# Reading a Nanobody Interface, One Mutation at a Time

The target is a peptidase inhibitor family I36 protein from Mesorhizobium, and the sequence here may be one domain of it. The binder is a nanobody, a single antibody domain that usually grips its target through three loops, CDR1 to CDR3. Both chains are numbered sequentially as shown.

Target sequence: DAGCVMFEHSNFRGRALELGADDSVSFRGGQFWNDRVSSVIVSRGCTLVAYSDTRMRGRSIELNRRVRDFSNTGWNDRTSSAECYCGERY

Starting nanobody sequence: QVQLVESGGGLVQSGDSLRLSCTASGRLSIPYEMGWYRQAPGKRRELVADIDDEGRANYADSVKGRFTISRDNTKDTVYLQMNSLKPEDTAVYYCNALYKDSVRDYWGKGTQVTVSS

Structure prediction before any mutation:
């Protein structure tokens, strides 16, 4: 139940990609999810870290609550990898 | 059902070397990329080095010149040669693998490296 969910479209619509605690994903160019994450839900006590480059590299943003639309945040980069932390780690 | 098994961690003194290895199993295809991350207490897990299936390697700035990543595709195994170890290299080292048909990172359970002064 605790974790992070990334969505293809804003407002939690479209395909969903679920991450449990300590899970991560890395997207390559040409893969569906690369540059397609538009909204996220983050369970209380969890943090989603989104990265601009694959393999958890590049610029990052930490999100500890739901985001309906990334265009409403300071995140100017496309998401190419992400990891989910739950608990007091980090 | 991918499994990654690390070995080679331990307690060493500053200036010593260690060699980590990690073997992936559970798929017929070889991993597209394999790598090593590390996590010290209170810090985010960070990339140390990675290497693709053609042998192209990348390194974190903090380890360049001291660490060398290599891989044996016939054994689905990645190695990390860590030379001139420093106390700030102390961390749990995690093996990571990526396959072309999945966006999921696969992680080992980690091996502790402790470098005393």
């Amino acid at each position: 139940d605790a974790g992070c969910v990334m969505f293809e479209h804003s407002n939690f619509r479209g395909r969903a990609l679920e991450l449990g605690a300590d899970d991560s994903v890395s997207f390559r160019g040409g893969q569906f999810w690369n540059d397609r994450v538009s909204s996220v839900i983050v369970s209380r006590g969890c943090t989603l870290v989104a990265y601009s480059d694959t393999r958890m590299r590049g610029r990052s943003i930490e999100l500890n609550r739901r985001v309906r639309d990334f265009s409403n945040t300071g995140w100017n980069d496309r998401t190419s990898s992400a990891e989910c932390y739950c608990g007091e780690r980090y | 059902q991918v499994q990654l098994v690390e070995s080679g961690g331990g307690l060493v003194q500053s200036g010593d070397s260690l060699r980590l290895s990690c073997t992936a199993s559970g798929r017929l295809s070889i991993p597209y990329e394999m790598g090593w991350y590390r996590q010290a207490p209170g810090k985010r897990r960070e990339l140390v080095a990675d290497i693709d299936d053609e042998g192209r390697a990348n390194y974190a700035d903090s380890v360049k010149g001291r660490f060398t990543i290599s891989r044996d595709n016939t054994k689905d195994t990645v190695y990390l040669q860590m030379n001139s170890l420093k106390p700030e290299d102390t961390a749990v080292y995690y093996c990571n693998a990526l396959y072309k048909d999945s966006v999921r990172d696969y992680w080992g359970k980690g091996t502790q490296v402790t470098v005393s002064s």

In the starting model, the binder's CDR3 lies along the target segment S24–S26. Binder V103 and D105 pair backbone to backbone with target S26 and S24, while V103 also packs on V25 and F27. Next to them, binder R104 reaches target E18 and D23. A second area is rich in target arginines: binder E33 (CDR1) and D50 (CDR2) both form salt bridges with target R55. At the edge, framework residue R44 of the binder pairs with target E62 and hydrogen-bonds to Y51, S60 and Y90.

Structures and outcomes alike are computed here, not measured, and only experiments could confirm them. Each variant is compared with the current lead, which changes only when a variant improves on it.

## Trial 1: R104I

Binder R104, in CDR3, forms a salt bridge with target D23 and hydrogen-bonds to the backbone of E18. The mutation swaps this long, charged side chain for a greasy, branched one. Can isoleucine hold the spot?

Result: The modelled interface deteriorates, and the starting design remains the current lead. The model finds no dependable placement for I104. A likely reason is that isoleucine cannot replace the arginine's charge pairing with D23.

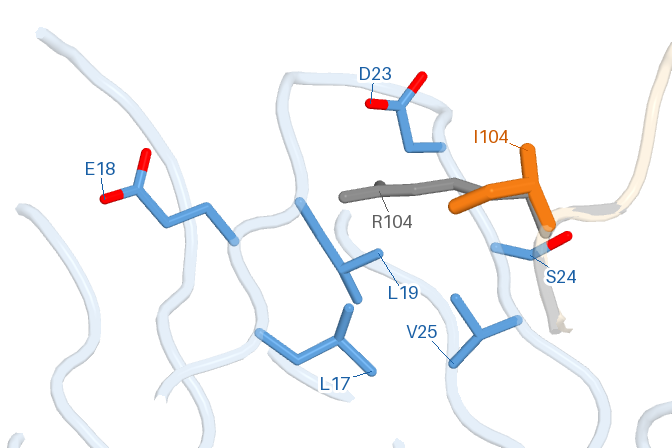
Close-up of R104I, with target residues L17, E18, L19, D23, S24 and V25. The close-ups each come from a single predicted structure, whose polar contacts are dashed; only those that persist from model to model count as bonds in the text.

## Trial 2: R104H/D105V

Two CDR3 neighbours change together. R104 makes the polar contacts just described; D105 pairs with target S24 through its backbone, and its side chain hydrogen-bonds around S24, V25 and S26. What happens when the pair becomes histidine and valine?

Result: The variant is predicted to be harmless, level with the current lead, which stays. H104 now packs on target V25, and V105 keeps the backbone pairing with S24 and its packing on S24 and V25. Perhaps the retained backbone pairing and new packing offset the lost polar contacts, though the two mutations cannot be separated.

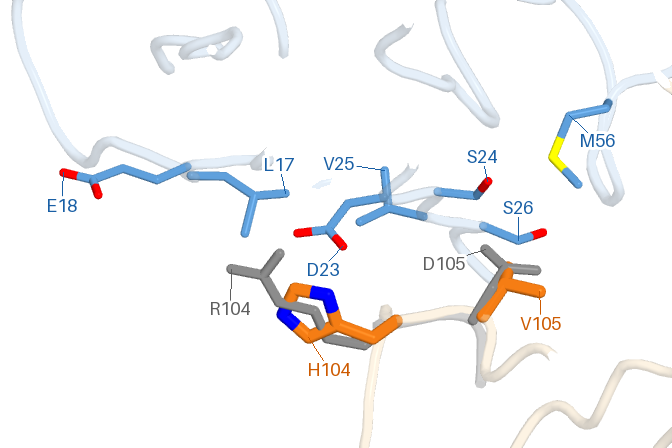
Close-up of R104H and D105V, with target residues L17, E18, D23, S24, V25, S26 and M56.

## Trial 3: E33D/D105R

Binder E33 packs on target R55 and forms a salt bridge with it, while D105 sits against S24–S26. One mutation shortens an acid; the other turns an acid into a base. Does the interface tolerate both?

Result: It scores far below the current lead, which is kept. Neither new residue has a reliable position against the target. R105 would bring positive charge near target R55, so repulsion may contribute, but the shortened acid could matter too.

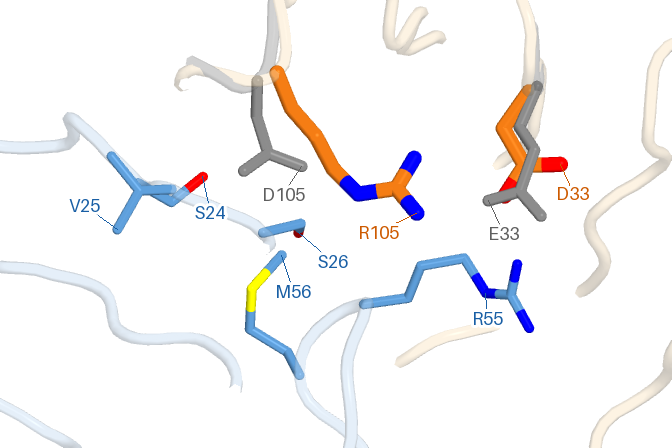
Close-up of E33D and D105R laid onto the earlier design's pose, with target residues S24, V25, S26, R55 and M56.

## Trial 4: D105H

Here D105 changes alone, again from the starting design. Its side chain hydrogen-bonds to target S24 and S26 and to the backbone of V25 and S26. Histidine is larger, aromatic and still polar. Is that a good trade?

Result: The modelled interface improves greatly, and this variant becomes the current lead. H105 keeps the backbone pairing with S24 and a hydrogen bond to S26, and it now packs across S24, V25, S26, R55 and M56. The likely gain is broader ring contact without giving up all polarity.

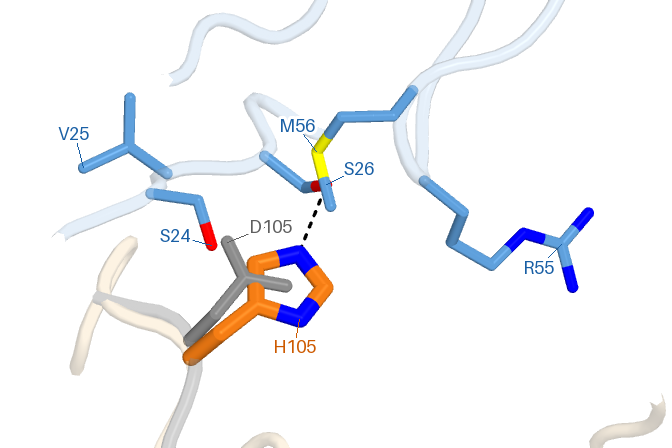
Close-up of D105H, with target residues S24, V25, S26, R55 and M56.

## Trial 5: N58I/R104F

Binder N58, in CDR2, only grazes target R55 and R57. R104 still holds D23 and the backbone of E18. Both become hydrophobic, one branched and one aromatic. Would you give up the salt bridge?

Result: The pair is predicted to be helpful, and it is carried forward as the current lead. I58 packs on target R55, and F104 packs on L17, D23 and V25. Hydrophobic contact may repay the lost polar contacts, but the trial does not show which mutation matters more.

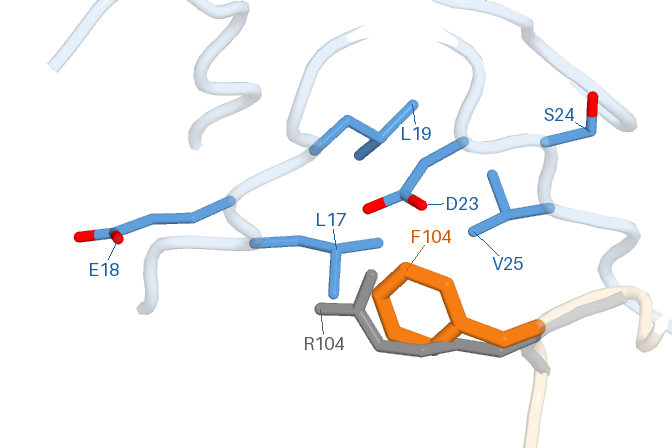
Close-up of R104F, with target residues L17, E18, L19, D23, S24 and V25.

## Trial 6: L98T/F104Q

Binder L98, at the start of CDR3, lightly touches target S26, while F104 packs on L17, D23 and V25. Both give way to smaller or more polar side chains. Can polarity do the same work?

Result: This variant scores far below the current lead, which stays in place. T98 only brushes target R28, and Q104 has just slight contact with S24 and V25. Losing the aromatic packing at 104 is a plausible cause, although L98T is not isolated.

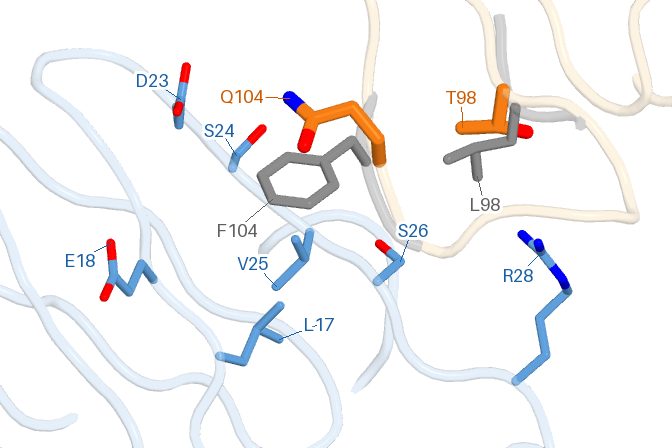
Close-up of L98T and F104Q, with target residues L17, E18, D23, S24, V25, S26 and R28.

## Trial 7: E33G/V103Y

E33 holds its salt bridge with target R55. V103 packs on L17, V25 and F27 while pairing with the backbone of S26. Glycine removes the acid, and tyrosine puts a bulky ring where a compact side chain was. What would you expect?

Result: The modelled interface deteriorates severely, so the current lead is unchanged. The model commits to no position for either new residue. Glycine certainly cannot form the salt bridge, and tyrosine may be too large for the valine's place, but their effects are entangled.

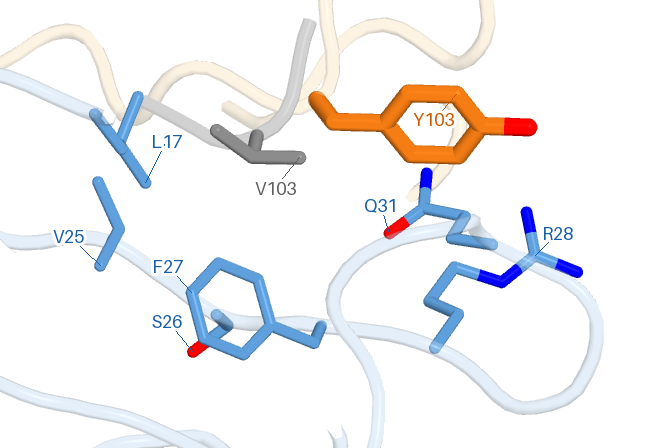
Close-up of V103Y laid onto the earlier design's pose, with target residues L17, V25, S26, F27, R28 and Q31.

## Trial 8: H105L

H105 packs on five target residues, S24, V25, S26, R55 and M56, and hydrogen-bonds to S26. Leucine keeps some bulk but drops the ring and the polarity. Is bulk enough?

Result: The mutation is predicted to be very harmful, and the current lead stands. L105 retains the backbone pairing with S24 and packs on S24, V25 and S26, but contact with R55 and M56 disappears, as does the hydrogen bond to S26. Greasy bulk alone probably cannot replace a polar ring.

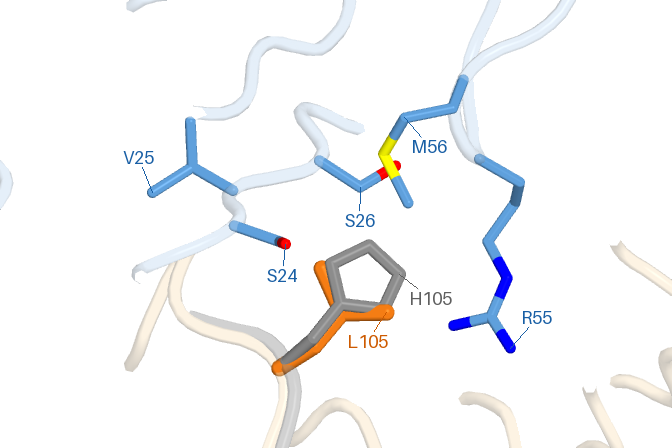
Close-up of H105L, with target residues S24, V25, S26, R55 and M56.

## Trial 9: D50S/F104W

Binder D50 packs on target R55 and forms a salt bridge with it; F104 packs on L17, D23 and V25. One mutation removes a charge, while the other enlarges an aromatic ring system. Which effect prevails?

Result: The variant scores above the current lead and takes its place. S50 only skims R55, whereas W104 covers L17, L19, D23 and V25. E33 keeps its salt bridge with R55 and now packs on it as well. The wider aromatic surface may outweigh the lost charge, but neither mutation was tested alone.

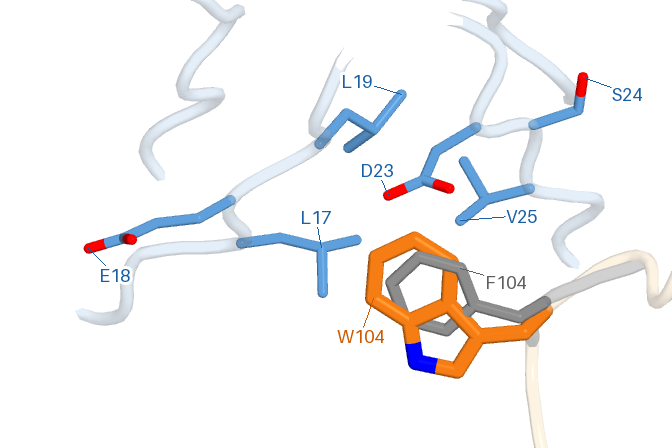
Close-up of F104W, with target residues L17, E18, L19, D23, S24 and V25.

## Trial 10: H105V/Y99E

H105 now packs on target S24, V25, S26 and M56 and hydrogen-bonds to S26. Nearby, the backbone of Y99 hydrogen-bonds to R28. Valine is compact and nonpolar; glutamate could attract an arginine. Does the pair work?

Result: The modelled interface becomes far worse, and the current lead is retained. V105 keeps only the pairing with S24 and packing on S24 and V25. E99 merely grazes R28, with no salt bridge seen. The smaller footprint at 105 is a likely contributor, not a proven sole cause.

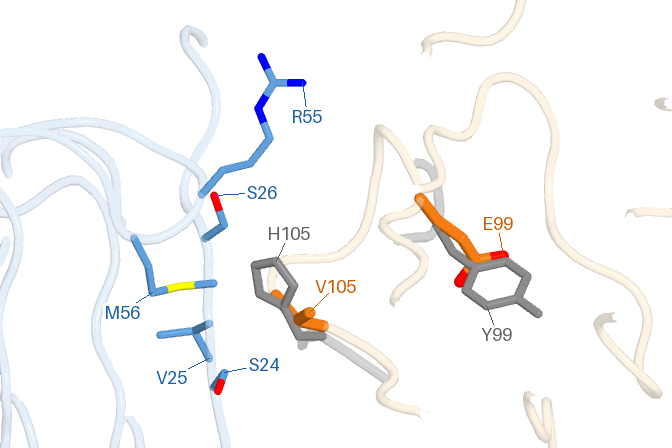
Close-up of H105V and Y99E, with target residues S24, V25, S26, R55 and M56.

## Trial 11: I58E

I58 lies in light contact with target R55 and R57. Two arginines seem to invite an acid. Does glutamate bring a gain?

Result: There is no meaningful change, so the current lead remains. E58 does form salt bridges with both arginines. Opposite charges explain those contacts, but not why they bring no predicted benefit; the loss of a hydrogen bond from the backbone of binder R45 to target Y85 may offset them.

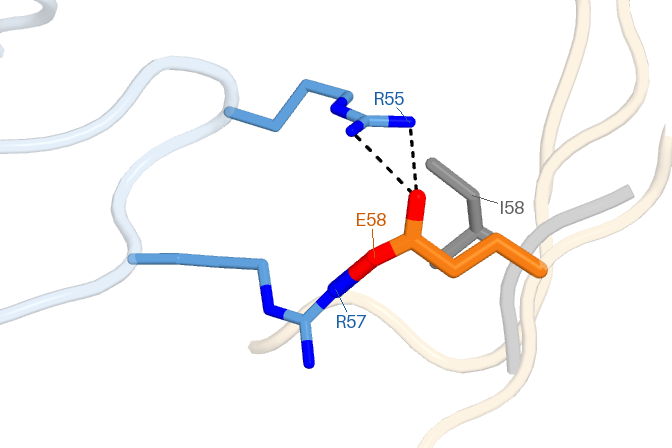
Close-up of I58E, with target residues R55 and R57.

## Trial 12: Y32W/K100R

Binder Y32, in CDR1, lightly touches target R28, and the backbone of K100 hydrogen-bonds to the same residue. One mutation enlarges an aromatic side chain; the other exchanges one positive charge for another. Will either register?

Result: The pair is predicted to be harmless, and the current lead is kept. W32 packs more fully on R28, while R100 preserves the backbone hydrogen bond. Both swaps are chemically conservative, which may be why little changes.

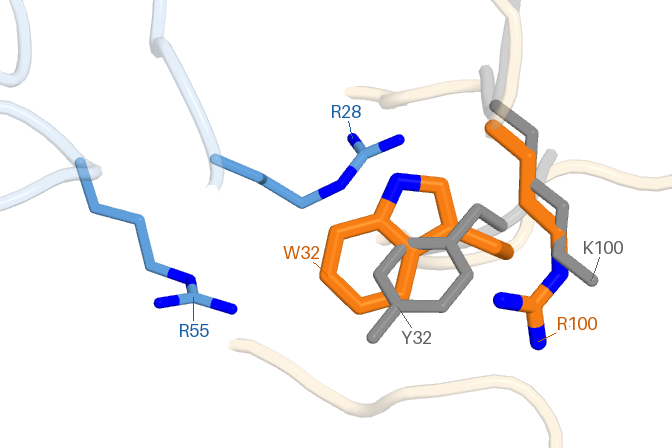
Close-up of Y32W and K100R, with target residues R28 and R55.

## Trial 13: H105Y

H105 combines a ring with a hydrogen bond to target S26, alongside packing on S24, V25, S26 and M56. Tyrosine also has a ring and a polar group. Is it an equivalent?

Result: It scores far below the current lead, which does not change. Yet Y105 shows the same listed contacts as H105. Some hydrogen bonds made by binder R44 and R45 vanish, but the contacts do not clearly explain so large a drop.

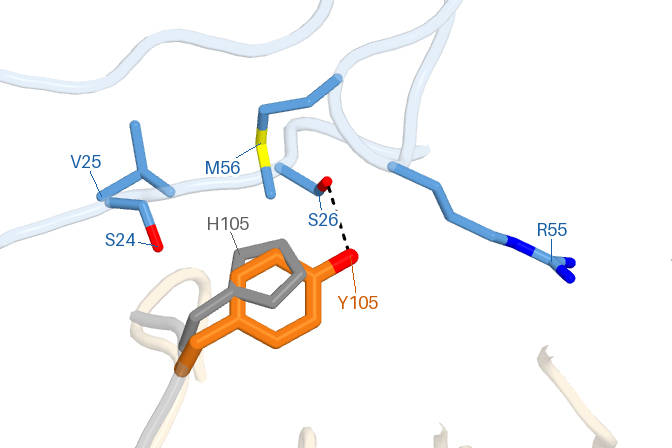
Close-up of H105Y, with target residues S24, V25, S26, R55 and M56.

## Trial 14: W104M/H105S

W104 packs on target L17, L19, D23 and V25, next to H105 with its packing and its hydrogen bond to S26. Methionine is flexible and greasy; serine is small and polar. Can the pair stand in for two rings?

Result: The modelled interface deteriorates sharply, leaving the current lead in place. M104 still packs on L19, D23 and V25, but S105 retains only the backbone pairing with S24. Lost side-chain surface is the likely problem, with the two contributions unresolved.

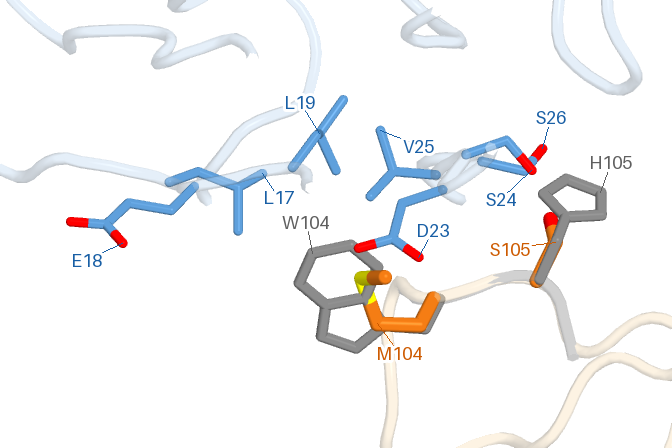
Close-up of W104M and H105S, with target residues L17, E18, L19, D23, S24, V25 and S26.

## Trial 15: L98W

L98 makes only slight contact with target R28. Tryptophan offers much more surface. Does filling this space help?

Result: The variant comes out level with the current lead, which stays. W98 packs on target S26, R28, T54 and R55, while R44 loses its hydrogen bond to Y90. The new packing may be balanced by that loss.

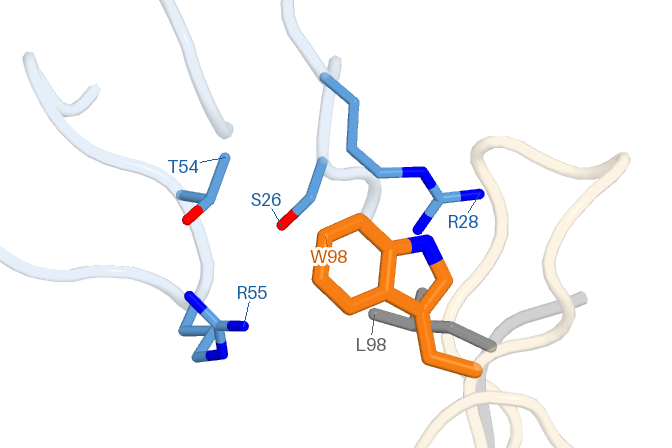
Close-up of L98W, with target residues S26, R28, T54 and R55.

## Trial 16: L98F

The same leucine now becomes phenylalanine, a smaller aromatic than tryptophan. Should it behave alike?

Result: The mutation is predicted to be harmful, and the current lead holds. F98 packs on target S26 and R28, but R44 loses hydrogen bonds to S60 and Y90 and its packing on E62. Those distant polar losses may outweigh the added contact.

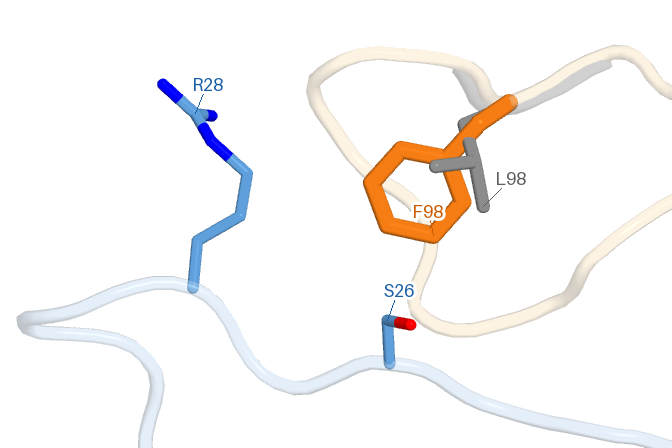
Close-up of L98F, with target residues S26 and R28.

## Trial 17: H105R

H105 returns to the test, with its contacts to target S24, V25, S26 and M56. Arginine is long and positively charged. Is there room for that charge?

Result: The modelled interface deteriorates greatly, so the current lead is unchanged. R105 has no trustworthy placement. Repulsion from nearby target R55 is a reasonable inference.

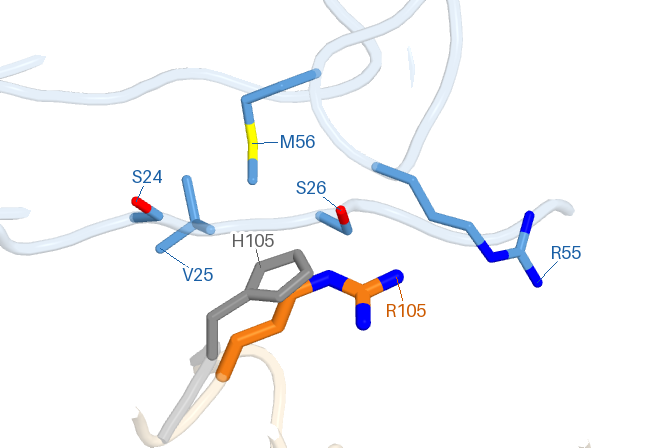
Close-up of H105R laid onto the earlier design's pose, with target residues S24, V25, S26, R55 and M56.

## Trial 18: S50G/S102N

S50 barely meets target R55, while the backbone of S102 hydrogen-bonds to R28. Glycine removes one side chain; asparagine enlarges the other. Do these spots matter?

Result: The change is predicted to be neutral, and the current lead stays. G50 has no lasting contact with the target, and N102 lightly touches Q31 in place of the R28 hydrogen bond. S50 contributed little contact to lose, which may explain part of the tolerance.

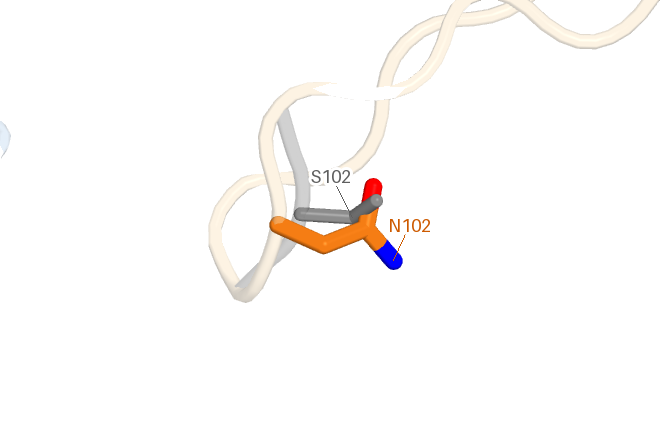
Close-up of S102N, with no target residue close enough to be drawn.

## Trial 19: I58V/H105Y

I58 lightly touches target R55 and R57, and H105 holds its usual place against S24, V25, S26 and M56. Valine trims the first; tyrosine replaces the second. Does the combination change the picture?

Result: It scores far below the current lead, which is retained. V58 packs on R55, and Y105 again reproduces the listed contacts of H105. R44 loses hydrogen bonds to Y51 and S60, but the contacts leave the size of the drop only partly explained.

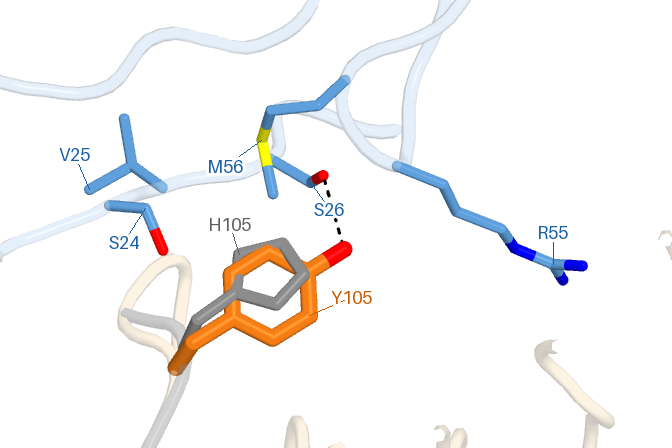
Close-up of H105Y, with target residues S24, V25, S26, R55 and M56.

## The final design

The best design is the variant from Trial 9. It carries D50S, N58I, R104W and D105H, and is predicted to be far better than the start.

Final nanobody sequence: QVQLVESGGGLVQSGDSLRLSCTASGRLSIPYEMGWYRQAPGKRRELVASIDDEGRAIYADSVKGRFTISRDNTKDTVYLQMNSLKPEDTAVYYCNALYKDSVWHYWGKGTQVTVSS

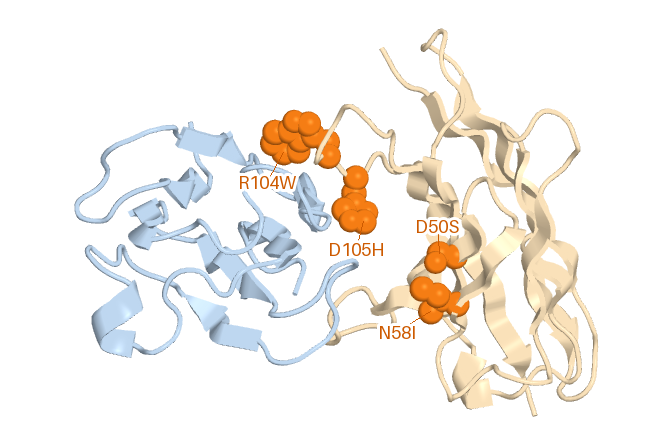
The whole final complex, with the target pale blue, the binder pale orange, and the side chains that differ from the start as orange spheres.

## What this target wants from a binder

The predictions favor a CDR3 that pairs with the target's S24–S26 segment and presents the right side chains around it. Position 105 is the most demanding. Histidine is clearly favored there; leucine, tyrosine and arginine each fail when replacing it alone, and valine and serine fail in pairs. Since tyrosine keeps the same contacts, a ring and a polar group are not sufficient.

At 104, the predictions favor a broad aromatic side chain over target L17, L19, D23 and V25. Phenylalanine and tryptophan both arrive in improved pairs, while isoleucine fails alone and glutamine and methionine fail in pairs. Compact valine at 103 looks worth keeping, though its only replacement was tested alongside the loss of E33.

Near target R55, an acid at 33 is the prudent choice; both of its replacements also came in failing pairs. Position 50 seems to tolerate a small, uncharged residue, and 58 accepts either isoleucine or glutamate. At 98, extra aromatic bulk brings no predicted gain. Binder R44 is untested, but its contacts with target E62, S60 and Y90 are worth preserving. Above all, avoid positive charge at 105, and do not assume that more contacts mean a better predicted binder.